Q: What are the two sequences?

A: The target is a HEAT repeat domain-containing protein from Microcoleaceae, possibly just one domain of it: SHSYVRSSAADALGKIGDEKAIPGLLKLLEDSHSYVRSSAADALGKIGDEKAIPGLLKLLEGLDYYVRSSAADALGKIGDVKAIPGLLKLVEDSDSGVRWSAADALGNIAKHHTEKVALHLPELLNLIPSTSGKEVHRAILAIQAACKYYNYEIRQLSLTPESSKTNNSAGQTINIEKVGNLNTGTVNVKGDQVGTQQNIHPKN

The starting binder is a 115-residue nanobody, numbered sequentially rather than by an antibody scheme: QVQLVESGGGLVQAGGSLRLSCAASGFIFPIYAMAWYRQAPGKEREWVAAIRIRLGKIKYADSVKGRFTISRDNAKNTVYLQMNSLKPEDTAVYYCYVYGEGNYWGQGTQVTVSA

Co-folded model of the target and the binder:
Amino acid sequence: SHSYVRSSAADALGKIGDEKAIPGLLKLLEDSHSYVRSSAADALGKIGDEKAIPGLLKLLEGLDYYVRSSAADALGKIGDVKAIPGLLKLVEDSDSGVRWSAADALGNIAKHHTEKVALHLPELLNLIPSTSGKEVHRAILAIQAACKYYNYEIRQLSLTPESSKTNNSAGQTINIEKVGNLNTGTVNVKGDQVGTQQNIHPKN
Amino acid sequence: QVQLVESGGGLVQAGGSLRLSCAASGFIFPIYAMAWYRQAPGKEREWVAAIRIRLGKIKYADSVKGRFTISRDNAKNTVYLQMNSLKPEDTAVYYCYVYGEGNYWGQGTQVTVSA
């Protein structure tokens, strides 16, 4: 069918990876057929350009859970912090596959934006008792692994003045410090104070 | 018109293996993806594994990764789930899911893993 041709074209453009394909792929994110939208999302994720982020975020709110999962995967591949709020909402998705994709995407973003994703640990910890607890736990573990890989330290409680500005935190502060690269003295991590819950790291 | 027939379920001891199959028929449009979901009594239906047909991309839930393998036979529109190292917590009704011009579900096949 015509939809099959459009989805096949989207797949091919994604494999080529040329940024010139982005405008056409963005139009396909709004295609009437869900699998054309899914193919376009995947292709844009492979290209990896942040120009795709607004269109992909819109797909997270769609009715088709395979489209939502594809958009989440694509956002994780792009790896931009702009996707964090949308992905956080998606960890509570009704479909477990979508929740898994959102958690995986947050972990991928954390690989390069560790402190910015870690700011959301209190929010994620508050979701553990919910039906999405398994996927939320996966997201927390991915953030924890990224922190360990980049030698960041997460502390459950911080009494620094900046901790009083985290009004929406779970009542705890995450103190993120970068370690392991201090061969030449003190390394200061910008935005160093965040909300935290110590129980995310009881196994240290 | 569209039919999904699962087979291969049954009773097996912990540590054992089962192979599920799902034959899809009656589709007049391309199939985009096939997947397995499962539902244990009193729990929500959860995703297990998926395969994107054209791209061959395969994904697994963390609870089954390394133990389960999804594969398919393009000529027969059939997807398989090889389940190794089975655990009692794998006990559930396993559903075939097909994504195409819509979302299609099979009737399910029971898998029971005894301790």
């Amino acid at each position: 069918s015509h939809s099959y041709v459009r989805s096949s074209a989207a797949d091919a453009l994604g494999k080529i990876g040329d940024e010139k394909a982005i405008p056409g792929l963005l139009k396909l994110l709004e295609d009437s057929h869900s699998y054309v939208r899914s193919s376009a999302a995947d292709a844009l994720g492979k290209i990896g350009d942040e120009k795709a982020i607004p269109g992909l975020l819109k797909l997270l709110e769609g009715l088709d859970y395979y489209v939502r999962s594809s958009a989440a995967d694509a956002l994780g591949k792009i790896g931009d912090v702009k996707a964090i709020p949308g992905l956080l909402k998606l960890v509570e998705d009704s479909d477990s596959g979508v929740r898994w994709s959102a958690a995986d995407a947050l972990g991928n973003i954390a690989k390069h934006h560790t402190e910015k994703v870690a700011l959301h640990l209190p929010e994620l910890l508050n979701l553990i008792p919910s039906t999405s607890g398994k996927e939320v736990h996966r997201a927390i573990l991915a953030i924890q692994a990224a922190c360990k890989y980049y030698n960041y330290e997460i502390r459950q409680l911080s009494l620094t003045p900046e901790s009083s500005k985290t009004n929406n935190s779970a009542g705890q502060t995450i103190n993120i410090e970068k370690v392991g690269n201090l061969n030449t003295g003190t390394v200061n991590v910008k935005g160093d104070q965040v909300g935290t819950q110590q129980n995310i790291h009881p196994k240290n | 018109q569209v039919q999904l027939v699962e087979s291969g379920g049954g009773l097996v001891q912990a540590g054992g293996s089962l192979r599920l199959s799902c034959a899809a028929s009656g589709f007049i449009f391309p199939i985009y993806a096939m997947a397995w979901y499962r539902q244990a009594p009193g729990k929500e239906r959860e995703w297990v594994a998926a395969i994107r047909i054209r791209l061959g991309k395969i994904k697994y839930a963390d609870s089954v990764k390394g133990r389960f393998t999804i594969s398919r036979d393009n000529a027969k529109n059939t997807v398989y789930l090889q389940m190794n190292s089975l655990k009692p917590e794998d006990t559930a009704v396993y559903y075939c899911y097909v994504y195409g011009e819509g979302n299609y579900w099979g009737q399910g096949t029971q898998v029971t893993v005894s301790a």

Q: Where does the nanobody sit?

A: It lies across a mostly helical face of the target, using its three CDR loops and part of its framework. That face carries aromatics (Y4, Y35, Y65, Y66, W100), acids (D11, D42, D73) and many serines. Every structure and binding effect here is computed, and however believable, none is measured. Each variant is compared with the parent, the best design so far.

Q: What does R to V at position 54 do?

A: In the parent, this CDR2 arginine forms a salt bridge with target D11, hydrogen-bonds to S7 and rests against S7 and S8. The variant is less likely to bind, by the model. Valine only grazes D11, and probably lacks the reach and charge this polar patch calls for.

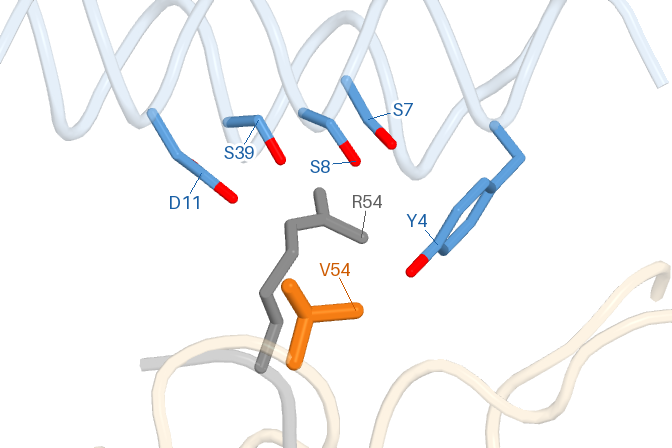
R to V at binder position 54 near target S7, S8 and D11, with the old side chain gray, the new one orange and target residues blue. Here and below, any dashes link polar atoms that lie close in one sampled model; some don't hold up in repeat predictions, and the text doesn't count them.

Q: And R to Y at position 52?

A: Binder R52, also in CDR2, pairs with target D42. The model makes binding less likely with tyrosine. The ring settles against target Y66, but that apparently does not repay the lost salt bridge.

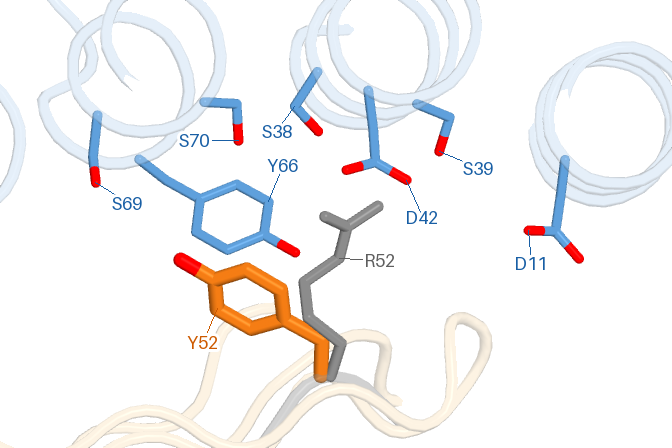
R to Y at binder position 52, with target D42, Y66 and S70.

Q: What about R to E at position 52?

A: This reverses the charge on the partner of target D42, and the predicted chance of binding falls. Glutamate finds a hydrogen bond to target Y35, but the salt bridge is gone, and an acid is probably unwelcome beside another acid.

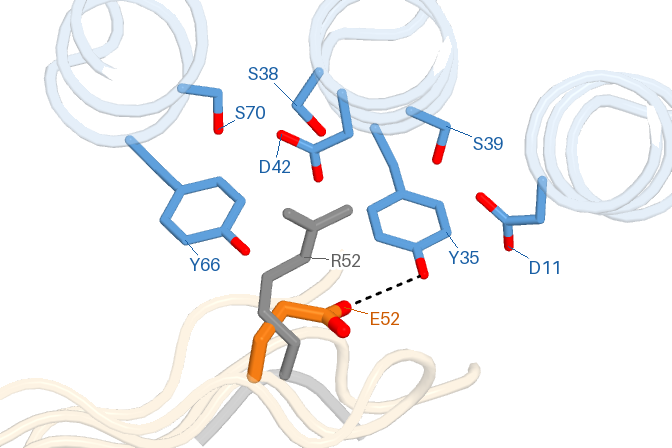
R to E at binder position 52, with target Y35 and D42.

Q: How does K to H at position 59 fare?

A: Binder K59, in CDR2, forms a salt bridge with target D73, lies against W100 and hydrogen-bonds to S101. By the model, this variant is less likely to bind. Histidine keeps only the W100 contact. Being shorter and mostly neutral, it seems a poor partner for D73.

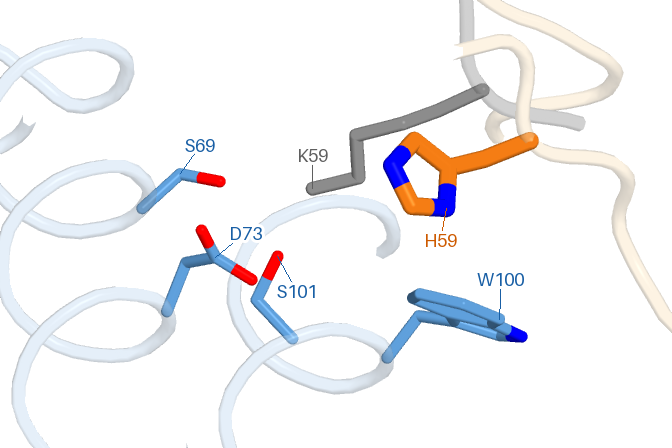
K to H at binder position 59, with target D73, W100 and S101.

Q: What happens with R to F at position 54?

A: A ring replaces the arginine that engages target S7, S8 and D11. Binding becomes far less likely in the model. The complex cannot be placed with confidence, so there are no new contacts to read, though a bulky, uncharged ring plausibly suits these polar residues badly.

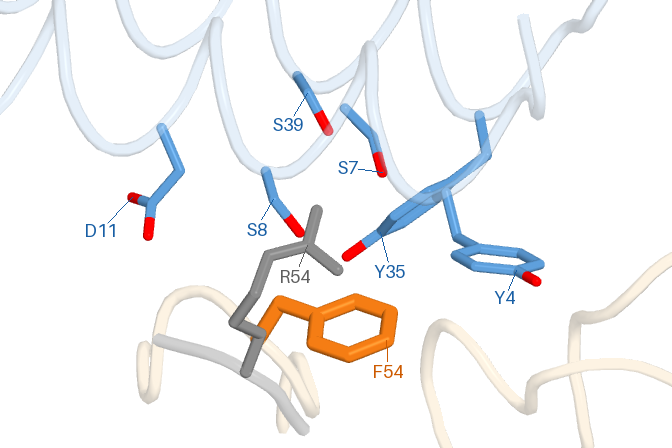
R to F at binder position 54, with target S7, S8 and D11.

Q: And next door, L to F at position 55?

A: This CDR2 leucine leans on target D11. The variant is about as likely to bind as the parent, by the model, and is not kept. Phenylalanine touches both D11 and target K15, which suggests there is room here but little reward for filling it.

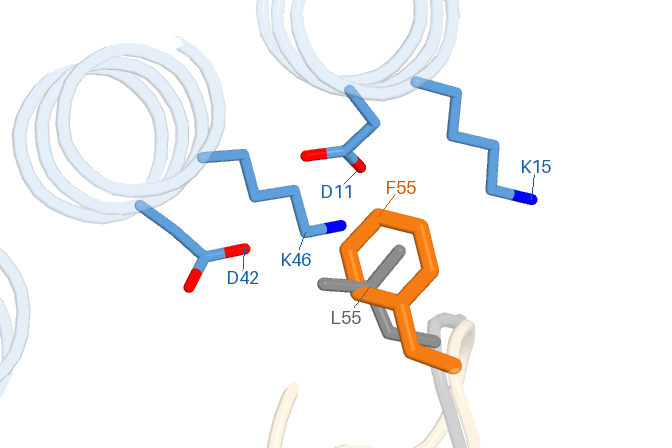
L to F at binder position 55, with target D11 and K15.

Q: What does R to P at position 54 give?

A: It removes the arginine's links to target S7, S8 and D11, and the model rates binding less likely. The binder's placement is again uncertain. Proline cannot form the salt bridge, and it may also constrain the loop.

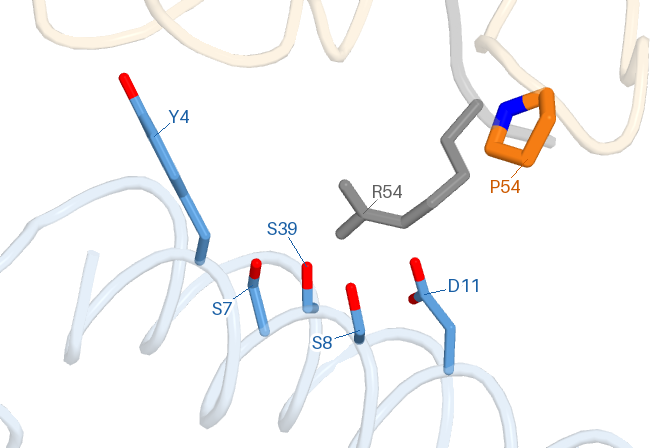
R to P at binder position 54, with target S7, S8 and D11.

Q: What about A to W at position 33?

A: Binder A33, in CDR1, sits against target Y66. The tryptophan variant is predicted to be less likely to bind. It still meets Y66, but binder Y32 loses that contact and binder Y99 loses a hydrogen bond to the backbone of target S34. The large ring may crowd its neighbours.

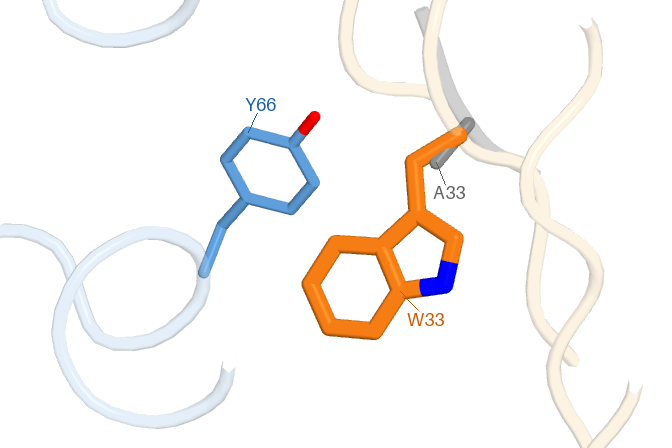
A to W at binder position 33, with target Y66.

Q: And A to L at position 33?

A: This is a smaller enlargement of the alanine against target Y66. The modelled chance of binding drops here too. Leucine touches Y66 and gains no new partner, so the spot may simply favor a small residue.

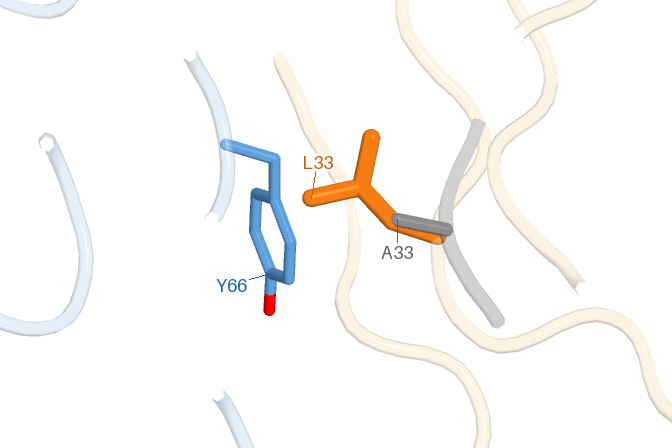
A to L at binder position 33, with target Y66.

Q: What comes of G to S at position 100?

A: This CDR3 glycine only brushes target Y35. The variant is more likely to bind, by the model, and becomes the parent. Serine hardly touches Y35 either, so its own contacts do not explain the gain. Elsewhere, binder R52 adds a salt bridge to target D73 and a hydrogen bond to S70, and binder Y32 bonds to target S7. Serine may steady the loop and shift the fit.

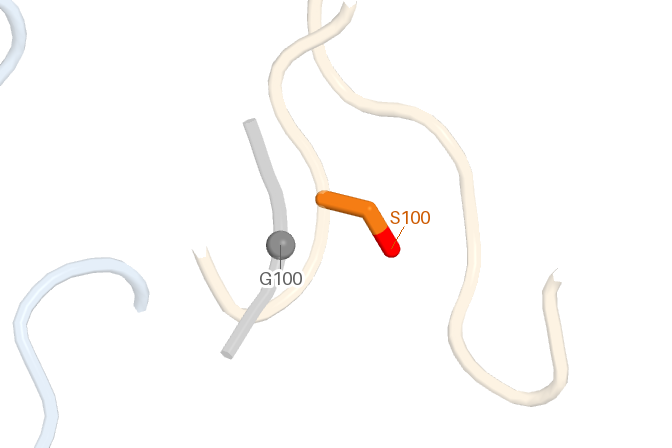
G to S at binder position 100, with no target residue close enough to be drawn.

Q: What about Y to W at position 32 together with L to R at position 55?

A: Binder Y32, in CDR1, hydrogen-bonds to target S7 and rests on Y35, while L55 now lies against target D42 and K46. The pair leaves the binder less likely to bind, by the model. Tryptophan touches S7 and Y35 without the hydrogen bond. Arginine forms salt bridges with D11 and D42 but comes close to the positive K46. Either mutation could be responsible.

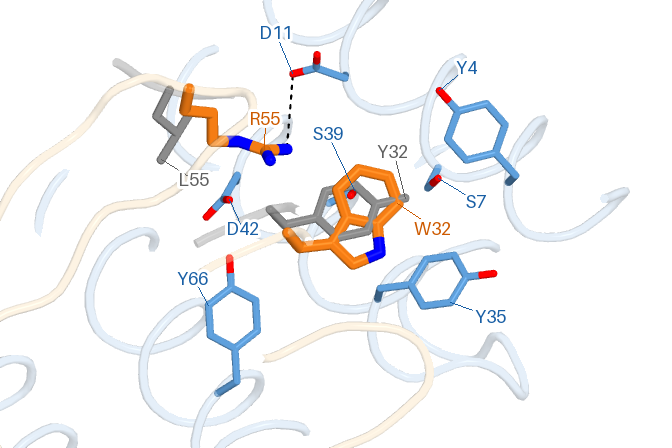
Y to W at binder position 32 and L to R at 55, with target S7, D11, Y35 and D42.

Q: And K to V at position 59 with S to D at position 100?

A: Binder K59 holds target D73 and W100, and binder S100 skims target Y35. The model finds this variant far less likely to bind. Valine keeps W100 but loses the salt bridge, although binder K57 picks up D73. Aspartate still makes almost no contact. Losing the lysine probably hurts, as it does with histidine, but the added acid may share the blame.

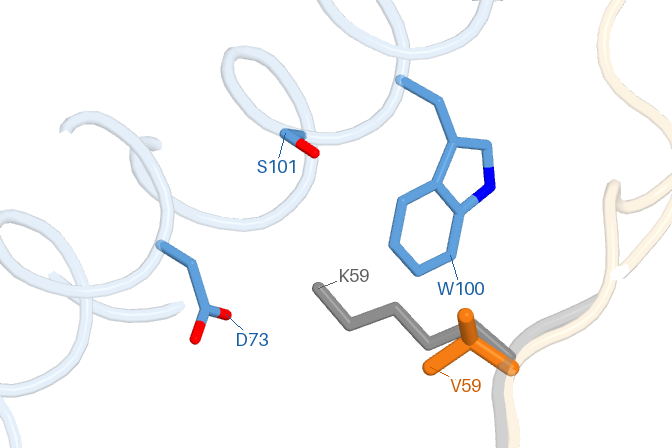
K to V at binder position 59, with target D73, W100 and S101.

Q: How about R to K at position 52 with Y to F at position 99?

A: In this parent, binder R52 pairs with target D42 and D73 and hydrogen-bonds to Y66 and S70. Binder Y99, in CDR3, rests on target Y35 and Y66 and hydrogen-bonds to S34 and the backbone of S34 and Y35. Binding is more likely, by the model, so both mutations carry forward. Lysine keeps both salt bridges, and phenylalanine nestles against S34, Y35 and Y66 without the hydrogen bonds. The charge at 52 and the ring at 99 seem to be what count, but neither mutation can be credited alone.

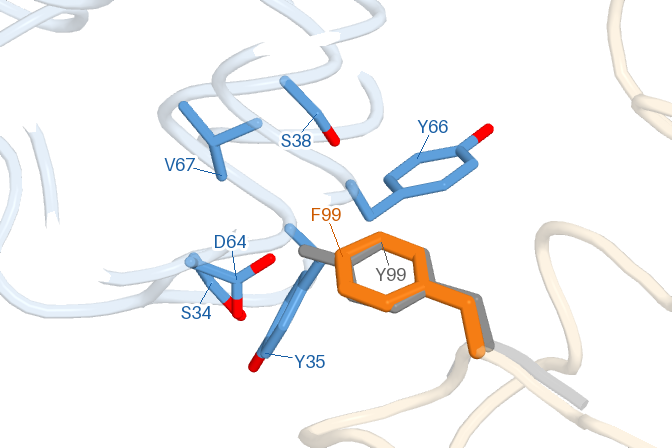
Y to F at binder position 99, with target S34, Y35 and Y66.

Q: What does Y to R at position 32 do?

A: The tyrosine bonds to target S7 and lies on Y35. With arginine the predicted likelihood of binding rises, and this variant becomes the parent. R32 forms salt bridges with target D11 and D42, hydrogen-bonds to S39 and still lies along Y35. Binder K52 gives up D42 but keeps D73. A long, positive side chain probably suits this spot because it reaches two acids while still covering the ring.

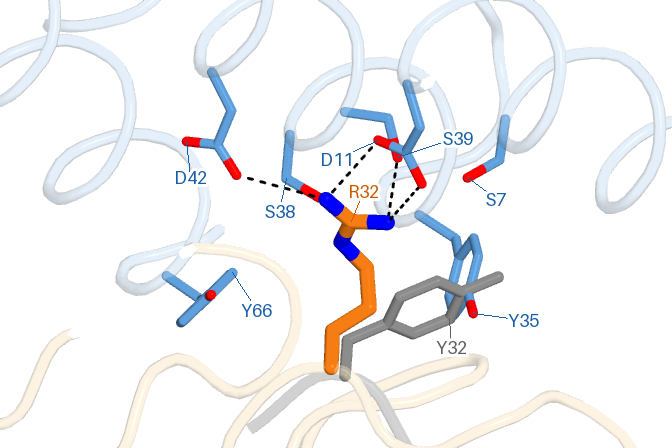
Y to R at binder position 32, with target D11, Y35, S39 and D42.

Q: And A to N at position 33?

A: A polar residue replaces the alanine against target Y66, and the variant is less likely to bind, by the model. Asparagine adds a hydrogen bond to Y66, but binder F29 and P30 lose their contacts with target Y35. As with tryptophan and leucine, the extra size may disturb the surrounding fit.

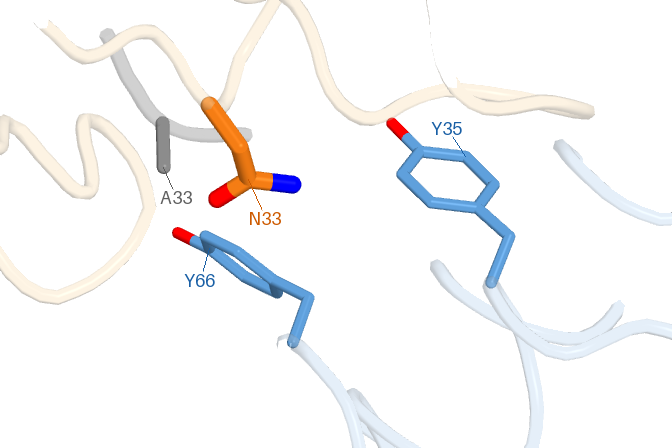
A to N at binder position 33, with target Y35 and Y66.

Q: What about P to I at position 30?

A: This CDR1 proline rests on target Y4, and its backbone hydrogen-bonds to Y35. The model gives isoleucine a lower chance of binding. The Y4 contact stays, but the backbone bond goes, as does the salt bridge from binder R32 to target D42, which binder K52 takes over. Proline may hold the loop in a shape that positions R32.

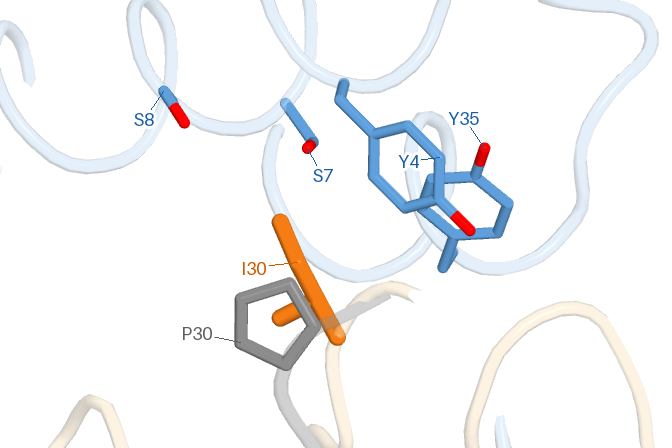
P to I at binder position 30, with target Y4 and Y35.

Q: And K to M at position 52 with R to L at position 54?

A: Binder K52 touches target Y66 and pairs with D73, while R54 pairs with target D11. Together the mutations make binding less likely, by the model, and the parent stays. Methionine keeps only Y66, and leucine scarcely reaches D11. Their effects cannot be separated, but losing both salt bridges fits the other setbacks at these positions.

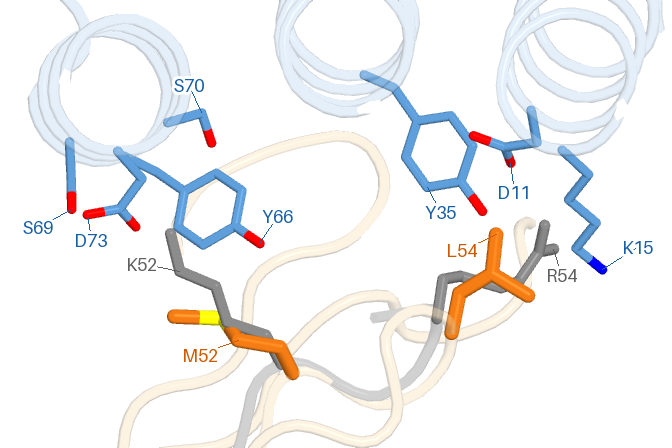
K to M at binder position 52 and R to L at 54, with target D11, Y66 and D73.

Q: Which design comes out best overall?

A: It carries Y to R at position 32, R to K at 52, Y to F at 99 and G to S at 100. By the model it is far more likely to bind than the starting nanobody, and its interface is predicted with confidence.

Its sequence is: QVQLVESGGGLVQAGGSLRLSCAASGFIFPIRAMAWYRQAPGKEREWVAAIKIRLGKIKYADSVKGRFTISRDNAKNTVYLQMNSLKPEDTAVYYCYVFSEGNYWGQGTQVTVSA

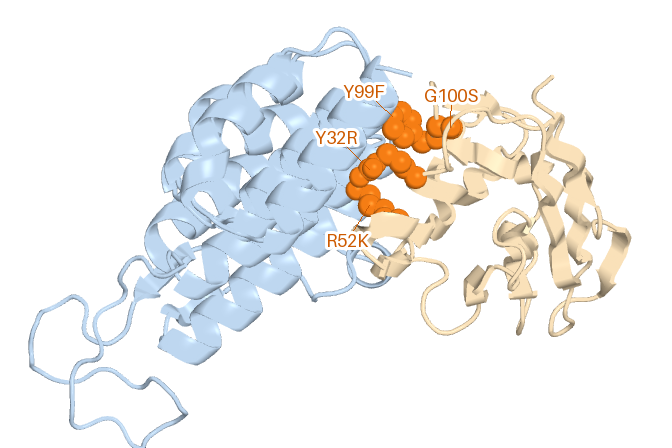
The whole final complex, with the target pale blue, the binder pale orange and the side chains that differ from the start as orange spheres.

Q: So what does this target want from a binder?

A: The predictions favor long, positive side chains facing target D11, D42 and D73, supplied by binder R32, K52, R54 and K59. Around the target's tyrosines, they favor proline at 30 against Y4, a small alanine at 33 against Y66, and a ring at 99, which needs no hydroxyl, against Y35 and Y66. Serine is preferred to glycine at 100, probably for indirect reasons.

Binder Y97 and W105 cover target Y65, binder W47 meets target W100, and the framework acids E44, E46 and D62 pair with target R99, K134 and R138, though no variant tests these.

The predictions argue against removing the positive charge at 52, 54 or 59, enlarging 33, or replacing the proline at 30. Extra charge is not automatically a gain either: arginine at 55, close to target K46, appears only in a variant predicted to be less likely to bind.